# Side-chain choices in a minibinder for a Deinococcus glycoside hydrolase

The surface this binder covers on its target, a glycoside hydrolase from Deinococcus, consists mostly of loops beside a short helical segment. It presents leucine, tryptophan, valine and proline side chains interspersed with polar and charged groups. The binder is an 82-residue miniprotein that lays its first helix across this patch, with some support from its second. All structures and outcomes described here are computational predictions, and none has been checked by experiment.

Target sequence: MSRFPVLLGLGLTATLLSSASQAGGGHVPVTSNPARPAAARPTTATPTPASAATFRNPVLDENFPDPGILRVGKVYHAYSTNGGGANVPHAVSRDLVHWEVTGDAMPVLPPWAIGGRTWAPEVTQIGGGFALYFTALDEASGRQCIGVATAASPAGPFRDASRKPLVCQNGEGGSIDASPFKDADGKRYLLWKNDGNCCSQPTNLYLQPLSADGLKLTGKASALIQNFQLWEGNVIEAPTLYRAGGVYYLLYSAGPYDSDLYAVGYATAPRVTGPYKKAPENPILVSKGAVAGPGHQTVVTDGAGKTWLAYHAWTAPLTSDAVGGYRSLRLDPVTFAGGTVKVAGPTLTPQRAPTP

Starting binder: MSPEEREERMLELTLMTRILAYLGDEIIEAYEDLVSFIRNNDMGSGKNAKKADKMIDNLIKMIKDHARDSKELEQAIEDFLS

Here is the predicted structure of the unmutated complex.
């Protein structure tokens, strides 16, 4: 069986010809019975002093793949690849560790997009409104391409009335995984990946300037990095750009997403356009225990200014939609110092919670 | 190397070993795609002949990369065990 029919129809979502969508949920129950607390003996133990709040991963134990997170005021907004009948599932939290799924941030797709394949949304605030960058199946080309939609609220409804996608690299397999970045000087950029792995072509991460309103690409695209390190296999994707201490940190995911081979690495540069140098210690976040294929990372800051990596993972051994798996939302500390990124994870034990 | 650093390195080497096997399967598929293309298209066409040449060049590159990566992984494992 050739991979071409699978790749042509769905890119790397790997639905395996099942009627279930990538986001169509697992057959694994999302809840377990809470552990019944043992009856306390009232006089035999000194109560533990109140401590900092703790949490345990996953922070959202239901299908929420390819997460993007934006803080607006004291509320965090998360967006995922399509699922549960929503084009862009939306969730809210005040503390990063308790999430409420609220509905669909983009209930109406643009004229160019075919439904059921909206991937990897990311939202940024622009002026008094919001821009959502998303991947969807472009009817005209048959490839996954990137669009932009706007809303007055981070919950949406986001709308795109365009007849064409924002970027679509047909000669390089399409374009996916849009990630907006606002630099220290206020200039805006869009990062993305060409979808070359559908088509036995190299994968690159690209950067291109955005107009001040975030709705148009300007200037020229720059190829920042290409897959070549062994741990990356034939795929790099899911760029996240973060600036700290004058250094540009380009985080990315690599390997087959529907497996325990998916992992996170990074590269650094002195300028937003590069040159980016991959870290020799890559990968920095890999499968551990039942946490399988951690990736599609984003960086979010808590109320005290601490940085956190939000990412998805499967629960082993269920590492694809076809076998009834789903990708839960996870949260672990990340530090950026001296040109080095360190992730404390994937964690399996109680952790100190973020500061709201 | 601390026990935690050693465990992390073991996970990384295990990941790299498994990616190498996955890339071996990708080489087989690329070969099958080339054979299918040749069988289902007119190779007298200059356009089709050029596409087949690019597929061949990609396959050769994949094989050379795999051989190089295998040697680098062997060295990394030897370094870890020494």
């Amino acid at each position: 069986m050739s991979r071409f029919p699978v790749l042509l129809g769905l890119g790397l979502t790997a639905t395996l010809l099942s009627s279930a969508s990538q986001a169509g949920g697992g057959h694994v129950p999302v809840t377990s019975n809470p552990a019944r607390p043992a009856a306390a003996r009232p006089t035999t133990a000194t109560p533990t002093p109140a401590s900092a709040a703790t949490f345990r991963n996953p922070v959202l134990d239901e299908n929420f793949p390819d997460p993007g997170i934006l803080r607006v005021g004291k509320v965090y907004h998360a967006y995922s690849t399509n699922g549960g009948g929503a084009n862009v599932p939306h969730a809210v939290s005040r503390d990063l560790v308790h999430w409420e799924v609220t509905g669909d941030a983009m209930p109406v797709l643009p004229p160019w997009a075919i439904g059921g394949r909206t991937w990897a949304p990311e939202v940024t605030q622009i002026g008094g409104g919001f821009a959502l960058y998303f991947t969807a199946l472009d009817e005209a080309s048959g490839r996954q391409c990137i669009g932009v939609a706007t809303a007055a609220s981070p919950a949406g409804p986001f709308r795109d009335a365009s007849r064409k996608p924002l970027v679509c690299q047909n000669g390089e397999g399409g374009s996916i995984d849009a990630s907006p970045f606002k630099d220290a000087d206020g200039k805006r950029y869009l990062l993305w990946k060409n979808d070359g792995n559908c088509c036995s072509q190299p994968t690159n991460l690209y950067l291109q300037p955005l107009s001040a309103d975030g709705l148009k690409l300007t200037g020229k695209a720059s190829a920042l990095i290409q897959n070549f390190q062994l741990w990356e296999g034939n795929v790099i994707e899911a760029p996240t750009l973060y600036r700290a201490g004058g250094v540009y940190y380009l985080l990315y995911s690599a390997g087959p997403y529907d497996s325990d081979l998916y992992a996170v690495g990074y590269a650094t540069a002195p300028r937003v356009t590069g040159p980016y140098k991959k870290a020799p210690e890559n990968p920095i976040l890999v499968s551990k225990g039942a946490v399988a294929g951690p990736g599609h990372q984003t960086v979010v800051t808590d109320g005290a200014g601490k940085t956190w990596l939000a990412y998805h993972a499967w629960t082993a051994p269920l590492t694809s939609d076809a076998v009834g798996g789903y990708r839960s939302l996870r949260l672990d500390p990340v530090t950026f110092a001296g040109g080095t990124v360190k992730v404390a994870g994937p964690t399996l034990t109680p952790q100190r919670a973020p500061t709201p | 190397m601390s026990p935690e650093e050693r465990e992390e390195r073991m996970l990384e080497l295990t990941l790299m070993t498994r990616i190498l096997a996955y890339l071996g399967d990708e080489i087989i598929e690329a070969y099958e795609d080339l054979v299918s293309f040749i069988r289902n298209n007119d190779m007298g066409s200059g356009k089709n002949a050029k596409k087949a040449d690019k597929m061949i060049d990609n396959l050769i590159k994949m094989i050379k990369d795999h051989a190089r990566d295998s040697k680098e992984l062997e060295q990394a494992i030897e370094d870890f065990l020494s």

At the start, binder residues L15, M16, I19, L20, Y22 and L23 cover a largely nonpolar area formed by target residues L230, W231, G233, P256, L261 and V286. Binder R18 forms a salt bridge with target D260, and binder E26 a hydrogen bond with target N234. From the binder's second helix, D69 and L73 rest against target L230.

Each candidate carries one substitution in the binder and is compared with the parent, the best design up to that point.

## 1. What does I19→Y do in the middle of the interface?

Computed binding stays about the same. In the first helix, isoleucine lies against target L230, W231 and L261. Tyrosine keeps these partners and adds a hydrogen bond to the backbone of L261, but the binder adopts a different pose. The cost of accommodating the ring may offset the new bond. The parent keeps I19.

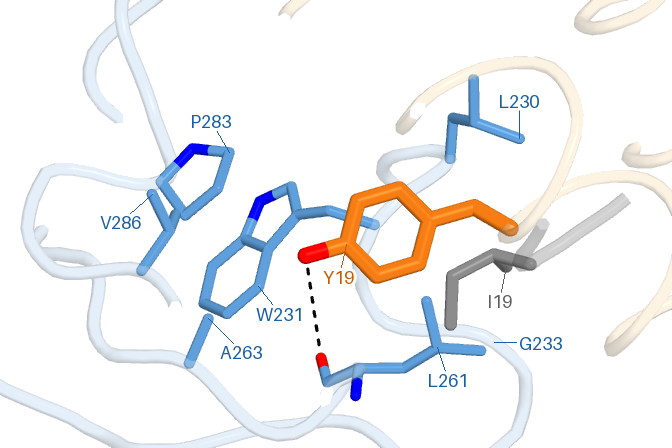
I19→Y near target L230, W231 and L261, with the old side chain in gray, the new one in orange and target residues in blue. Each close-up shows one of several predicted models, with close polar atoms joined by dashes; the discussion ignores those that don't recur across predictions.

## 2. What comes of exchanging positive side chains with R18→K?

The result is a predicted gain. Arginine pairs with target D260 and leans against target L261, and lysine does both as well, though with the binder in a different pose. Its slimmer tip may suit that arrangement, but the contacts alone do not explain the difference. This candidate becomes the parent.

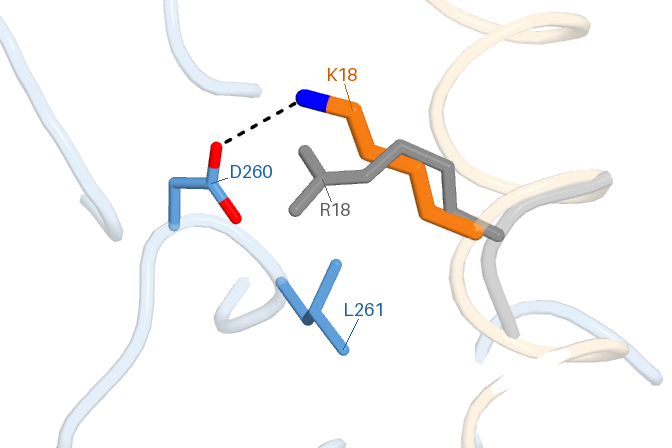
R18→K beside target D260 and L261.

## 3. How does the interface respond to L15→V?

This substitution is predicted to destabilize the complex severely. Leucine reaches from the first helix to target L261 and V286, whereas the valine candidate cannot be placed reliably on the target. Valine is shorter and branches next to the backbone, so it may both leave a gap and make the helix less stable. L15 stays.

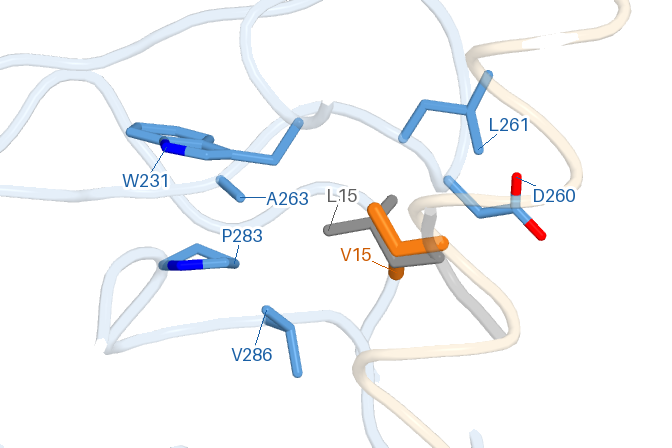
L15→V among target residues including W231, L261 and V286.

## 4. Does F37→H make a difference?

There is essentially no predicted change. Position 37 lies late in the first helix, and neither phenylalanine nor the more polar histidine keeps in contact with the target. That probably explains the indifference, even though the binder moves somewhat. The substitution is not carried forward.

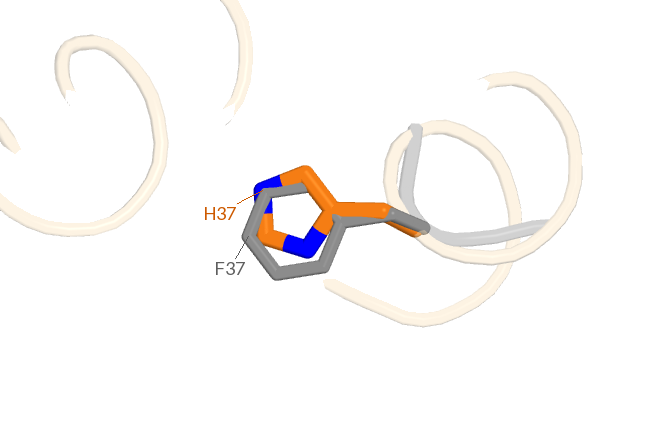
F37→H, with the old binder laid onto the new pose and no target residue close enough to be drawn.

## 5. What happens when E12→Q removes a negative charge?

Computed binding goes up sharply. Glutamate, in the first helix, simply rests on target P283. Glutamine preserves that contact and adds hydrogen bonds to the backbone of target E281 and P283. Its amide can donate hydrogen bonds to backbone carbonyls, which a charged carboxylate cannot, and this is a likely source of the gain.

The binder also settles into an adjusted position, where its E7 forms a salt bridge with target K288 and its L11 meets target V286. The new parent carries E12→Q/R18→K.

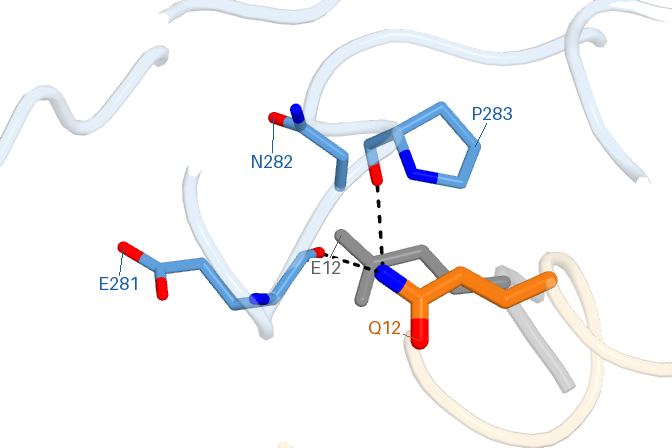
E12→Q alongside target E281, N282 and P283.

## 6. How does L11→E fare next to a target lysine?

It brings a predicted loss. Leucine at this first-helix position lies against target V286 and K288. Glutamate still touches K288 but forms no salt bridge with it, and the contact with V286 disappears. A charged group seems a poor replacement for nonpolar cover on the valine. As the pose adjusts, binder Y31 meets target F4, which is not enough to compensate. L11 is retained.

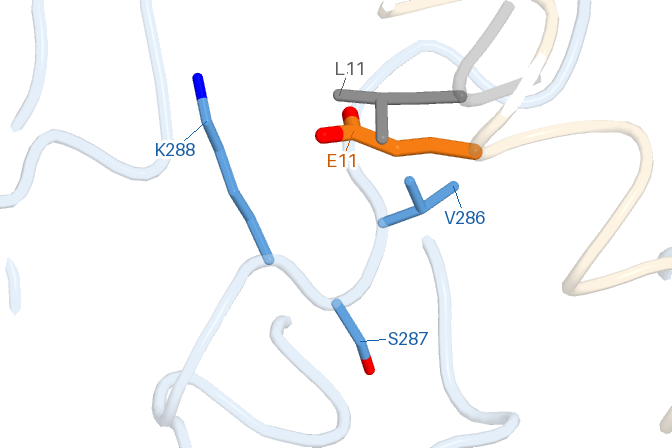
L11→E next to target V286, S287 and K288.

## 7. What is the effect of E26→Q?

The predicted stability of the complex hardly changes. In the current parent, this first-helix glutamate only grazes target N234, and glutamine does the same. So marginal a contact probably offers little basis for preferring an acid or an amide. The parent keeps E26.

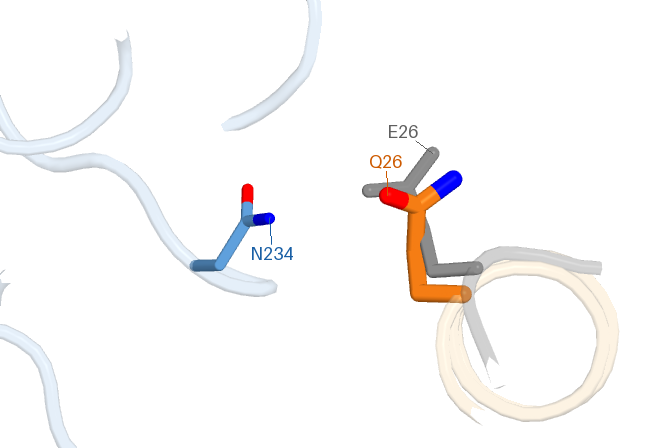
E26→Q near target N234.

## 8. What about E32→Q, farther along the helix?

Computed binding holds level. Neither side chain has a lasting partner on the target. The binder moves a little and its I19 loses touch with target W231, at no evident overall cost. E32 remains in place.

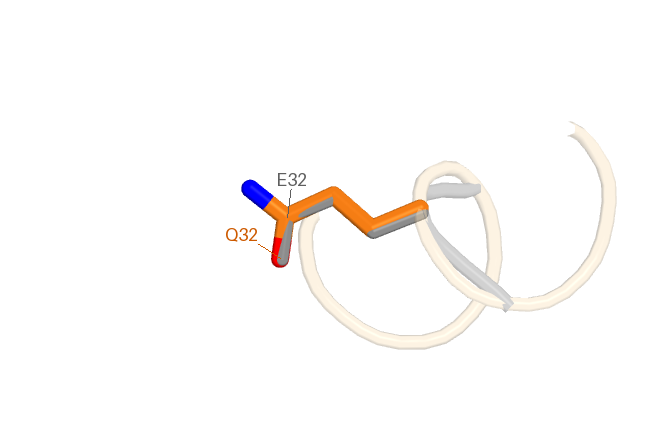
E32→Q, with the old binder superimposed on the new pose and no target residue near enough to show.

## 9. How does histidine compare with glutamine in Q12→H?

Histidine is predicted to destabilize the complex. It still rests on target P283 and bonds to that residue's backbone, but glutamine's hydrogen bond to the backbone of target E281 is gone. With the accompanying change in position, binder M16 also loses contact with target W231. The rigid ring may be less able than a flexible amide to match the geometry of this loop. Q12 is kept.

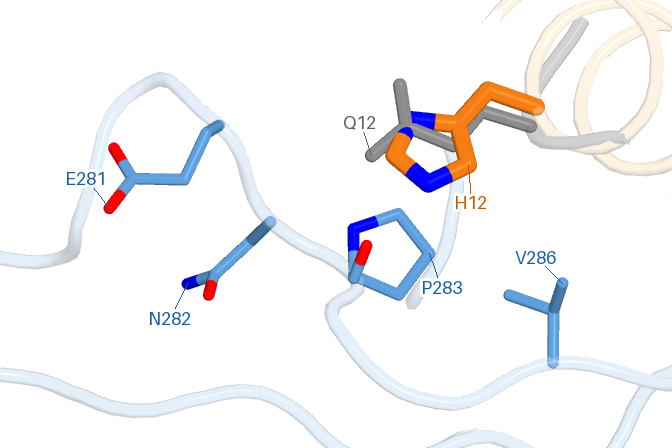
Q12→H beside target E281, N282, P283 and V286.

## 10. What does a nonpolar side chain do in E32→L?

It produces neither a predicted gain nor a loss. Leucine, like glutamate, finds no consistent contact with the target. A small repositioning brings L73 of the binder's second helix against target L230, without a clear benefit. Taken with the glutamine candidate, this suggests that position 32 contributes little to the interface. The parent is unchanged.

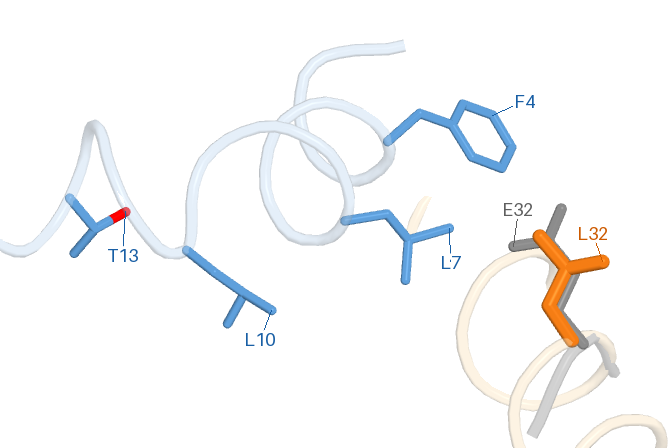
E32→L with target F4, L7, L10 and T13.

## 11. What follows when K18→I trades charge for hydrocarbon?

Computed binding goes down steeply. Lysine forms a salt bridge with target D260 while its carbon chain lies against target L261. With isoleucine, no dependable binding arrangement emerges, so its contacts cannot be described.

Both arginine and lysine can pair with D260, which makes the missing charge a plausible cause, although isoleucine's shorter, branched shape could also contribute. K18 stays.

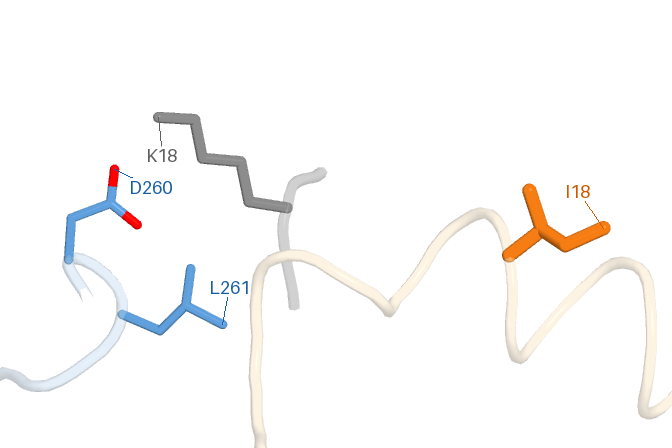
K18→I near target D260 and L261, with the candidate laid onto the parent's pose.

## 12. Does neutralizing the acid with E29→Q matter?

The candidate is predicted to bind about as well as the parent. The binder's placement changes a little, but neither glutamate nor glutamine at this first-helix position engages the target consistently. There appears to be no interaction here to lose or improve, and E29 is retained.

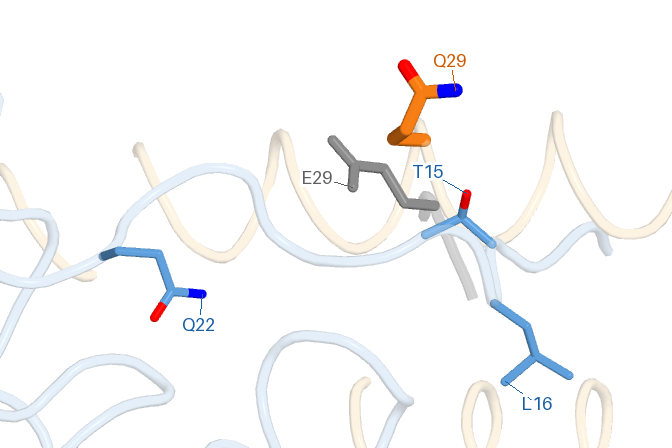
E29→Q with target T15, L16 and Q22.

## 13. How does a flexible side chain fare in I19→M?

Methionine is predicted to stabilize the complex. Isoleucine contacts target L230, W231 and L261. Methionine keeps L230 and L261, gives up W231, and extends to target G233 and P256. Its unbranched chain may follow this surface more easily than either isoleucine or the bulky tyrosine.

Neighboring contacts rearrange as the binder moves. Binder L15 exchanges target L261 for W231, while binder M16 lets go of W231. Binder L20 now meets target L230, and R68 in the binder's second helix forms a hydrogen bond to the backbone of target F228. The gain may therefore be spread across the interface. This candidate, E12→Q/R18→K/I19→M, becomes the parent.

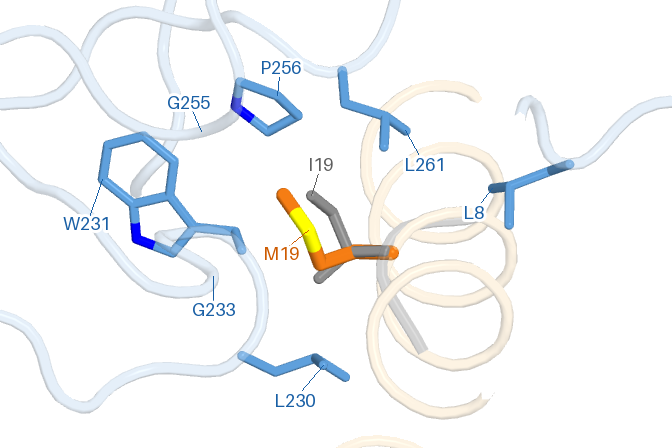
I19→M among target residues including L230, W231, G233, P256 and L261.

## 14. What does E29→Q do in the new parent?

Computed binding is again about level. Glutamate now brushes target R3 and V6, while glutamine has no persistent contact. Those glancing encounters apparently add little, and the substitution is not adopted.

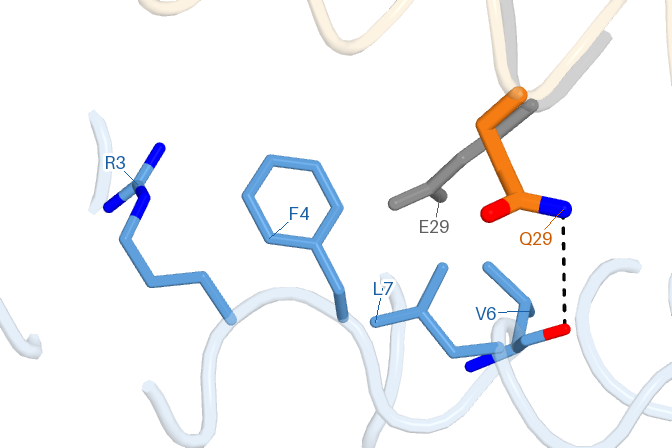
E29→Q with target R3, F4, V6 and L7.

## 15. How does R39→K affect the complex?

Its predicted effect is neutral. Both side chains are positive, and neither holds on to the target from this position late in the first helix, although the pose moves somewhat. The same exchange matters at position 18, presumably because that residue lies within the interface. R39 is kept.

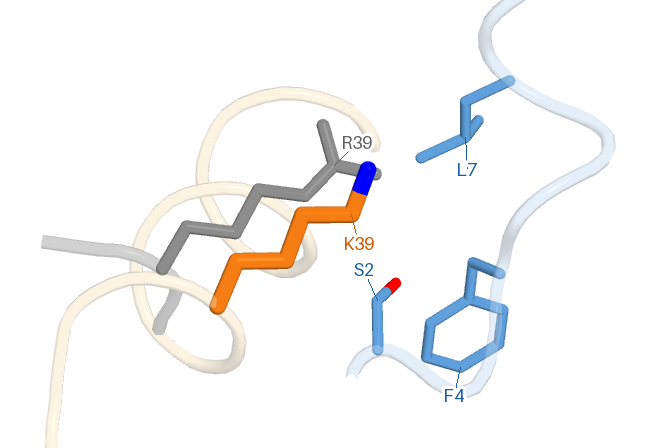
R39→K with target S2, F4 and L7.

## 16. What results from lengthening an acid with D33→E?

Predicted binding is little changed. Aspartate in the first helix forms a salt bridge with target R3. With glutamate the binder repositions, the bridge is lost, and the side chain only skims target L16. This suggests that the pairing with R3 is dispensable. The parent keeps D33.

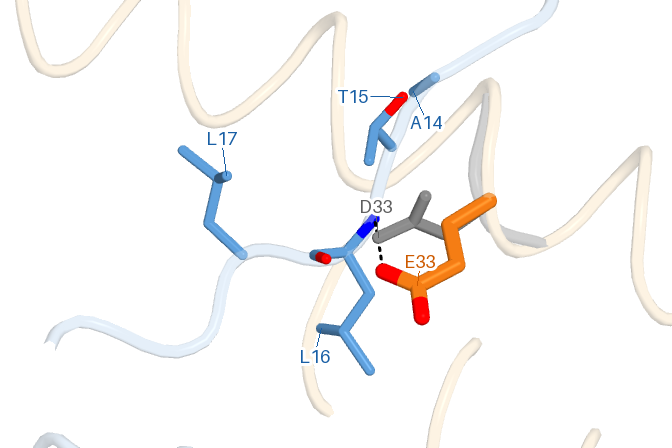
D33→E near target A14, T15, L16 and L17, with the old binder laid onto the new pose.

## Which design comes out best?

The best design is candidate 13, which carries E12→Q/R18→K/I19→M. It shows a large predicted gain over the starting binder, and its interface is modelled with confidence.

Final binder: MSPEEREERMLQLTLMTKMLAYLGDEIIEAYEDLVSFIRNNDMGSGKNAKKADKMIDNLIKMIKDHARDSKELEQAIEDFLS

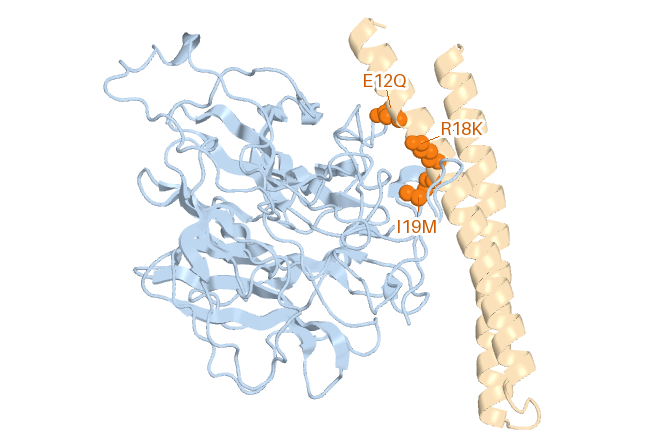
The whole final complex, with the target in pale blue, the binder in pale orange and the side chains of E12→Q/R18→K/I19→M as orange spheres.

## What does this target want from a binder?

The predictions favor a helix with a continuous nonpolar face. Binder L11 and L15 cover target V286, with L15 also reaching target W231. Binder M16, M19 and L20 gather around target L230, and binder M19, Y22 and L23 together extend the cover over target G233, P256 and L261. At position 19, flexible methionine is preferred to isoleucine, while tyrosine offers no advantage. Positions 16, 20, 22 and 23 are not varied, so their roles rest on modelled contacts alone.

Beside that face, the predictions favor well-matched polar groups. Position 12 does best with glutamine, whose amide bonds to the backbone of target E281 and P283. Position 18 calls for a long, positive side chain facing target D260, with lysine ahead of arginine. Further modelled support comes from binder E7 pairing with target K288, and from binder R68, D69 and E72 around target F228 and L230.

The changes to avoid, according to the predictions, are above all valine at binder position 15 and isoleucine at 18, along with glutamate at 11 and glutamate or histidine at 12. The substitutions tried at positions 26, 29, 32, 33, 37 and 39 leave computed binding about where it is. The choices that count in this series lie between positions 11 and 19, where the first helix sits directly against the target.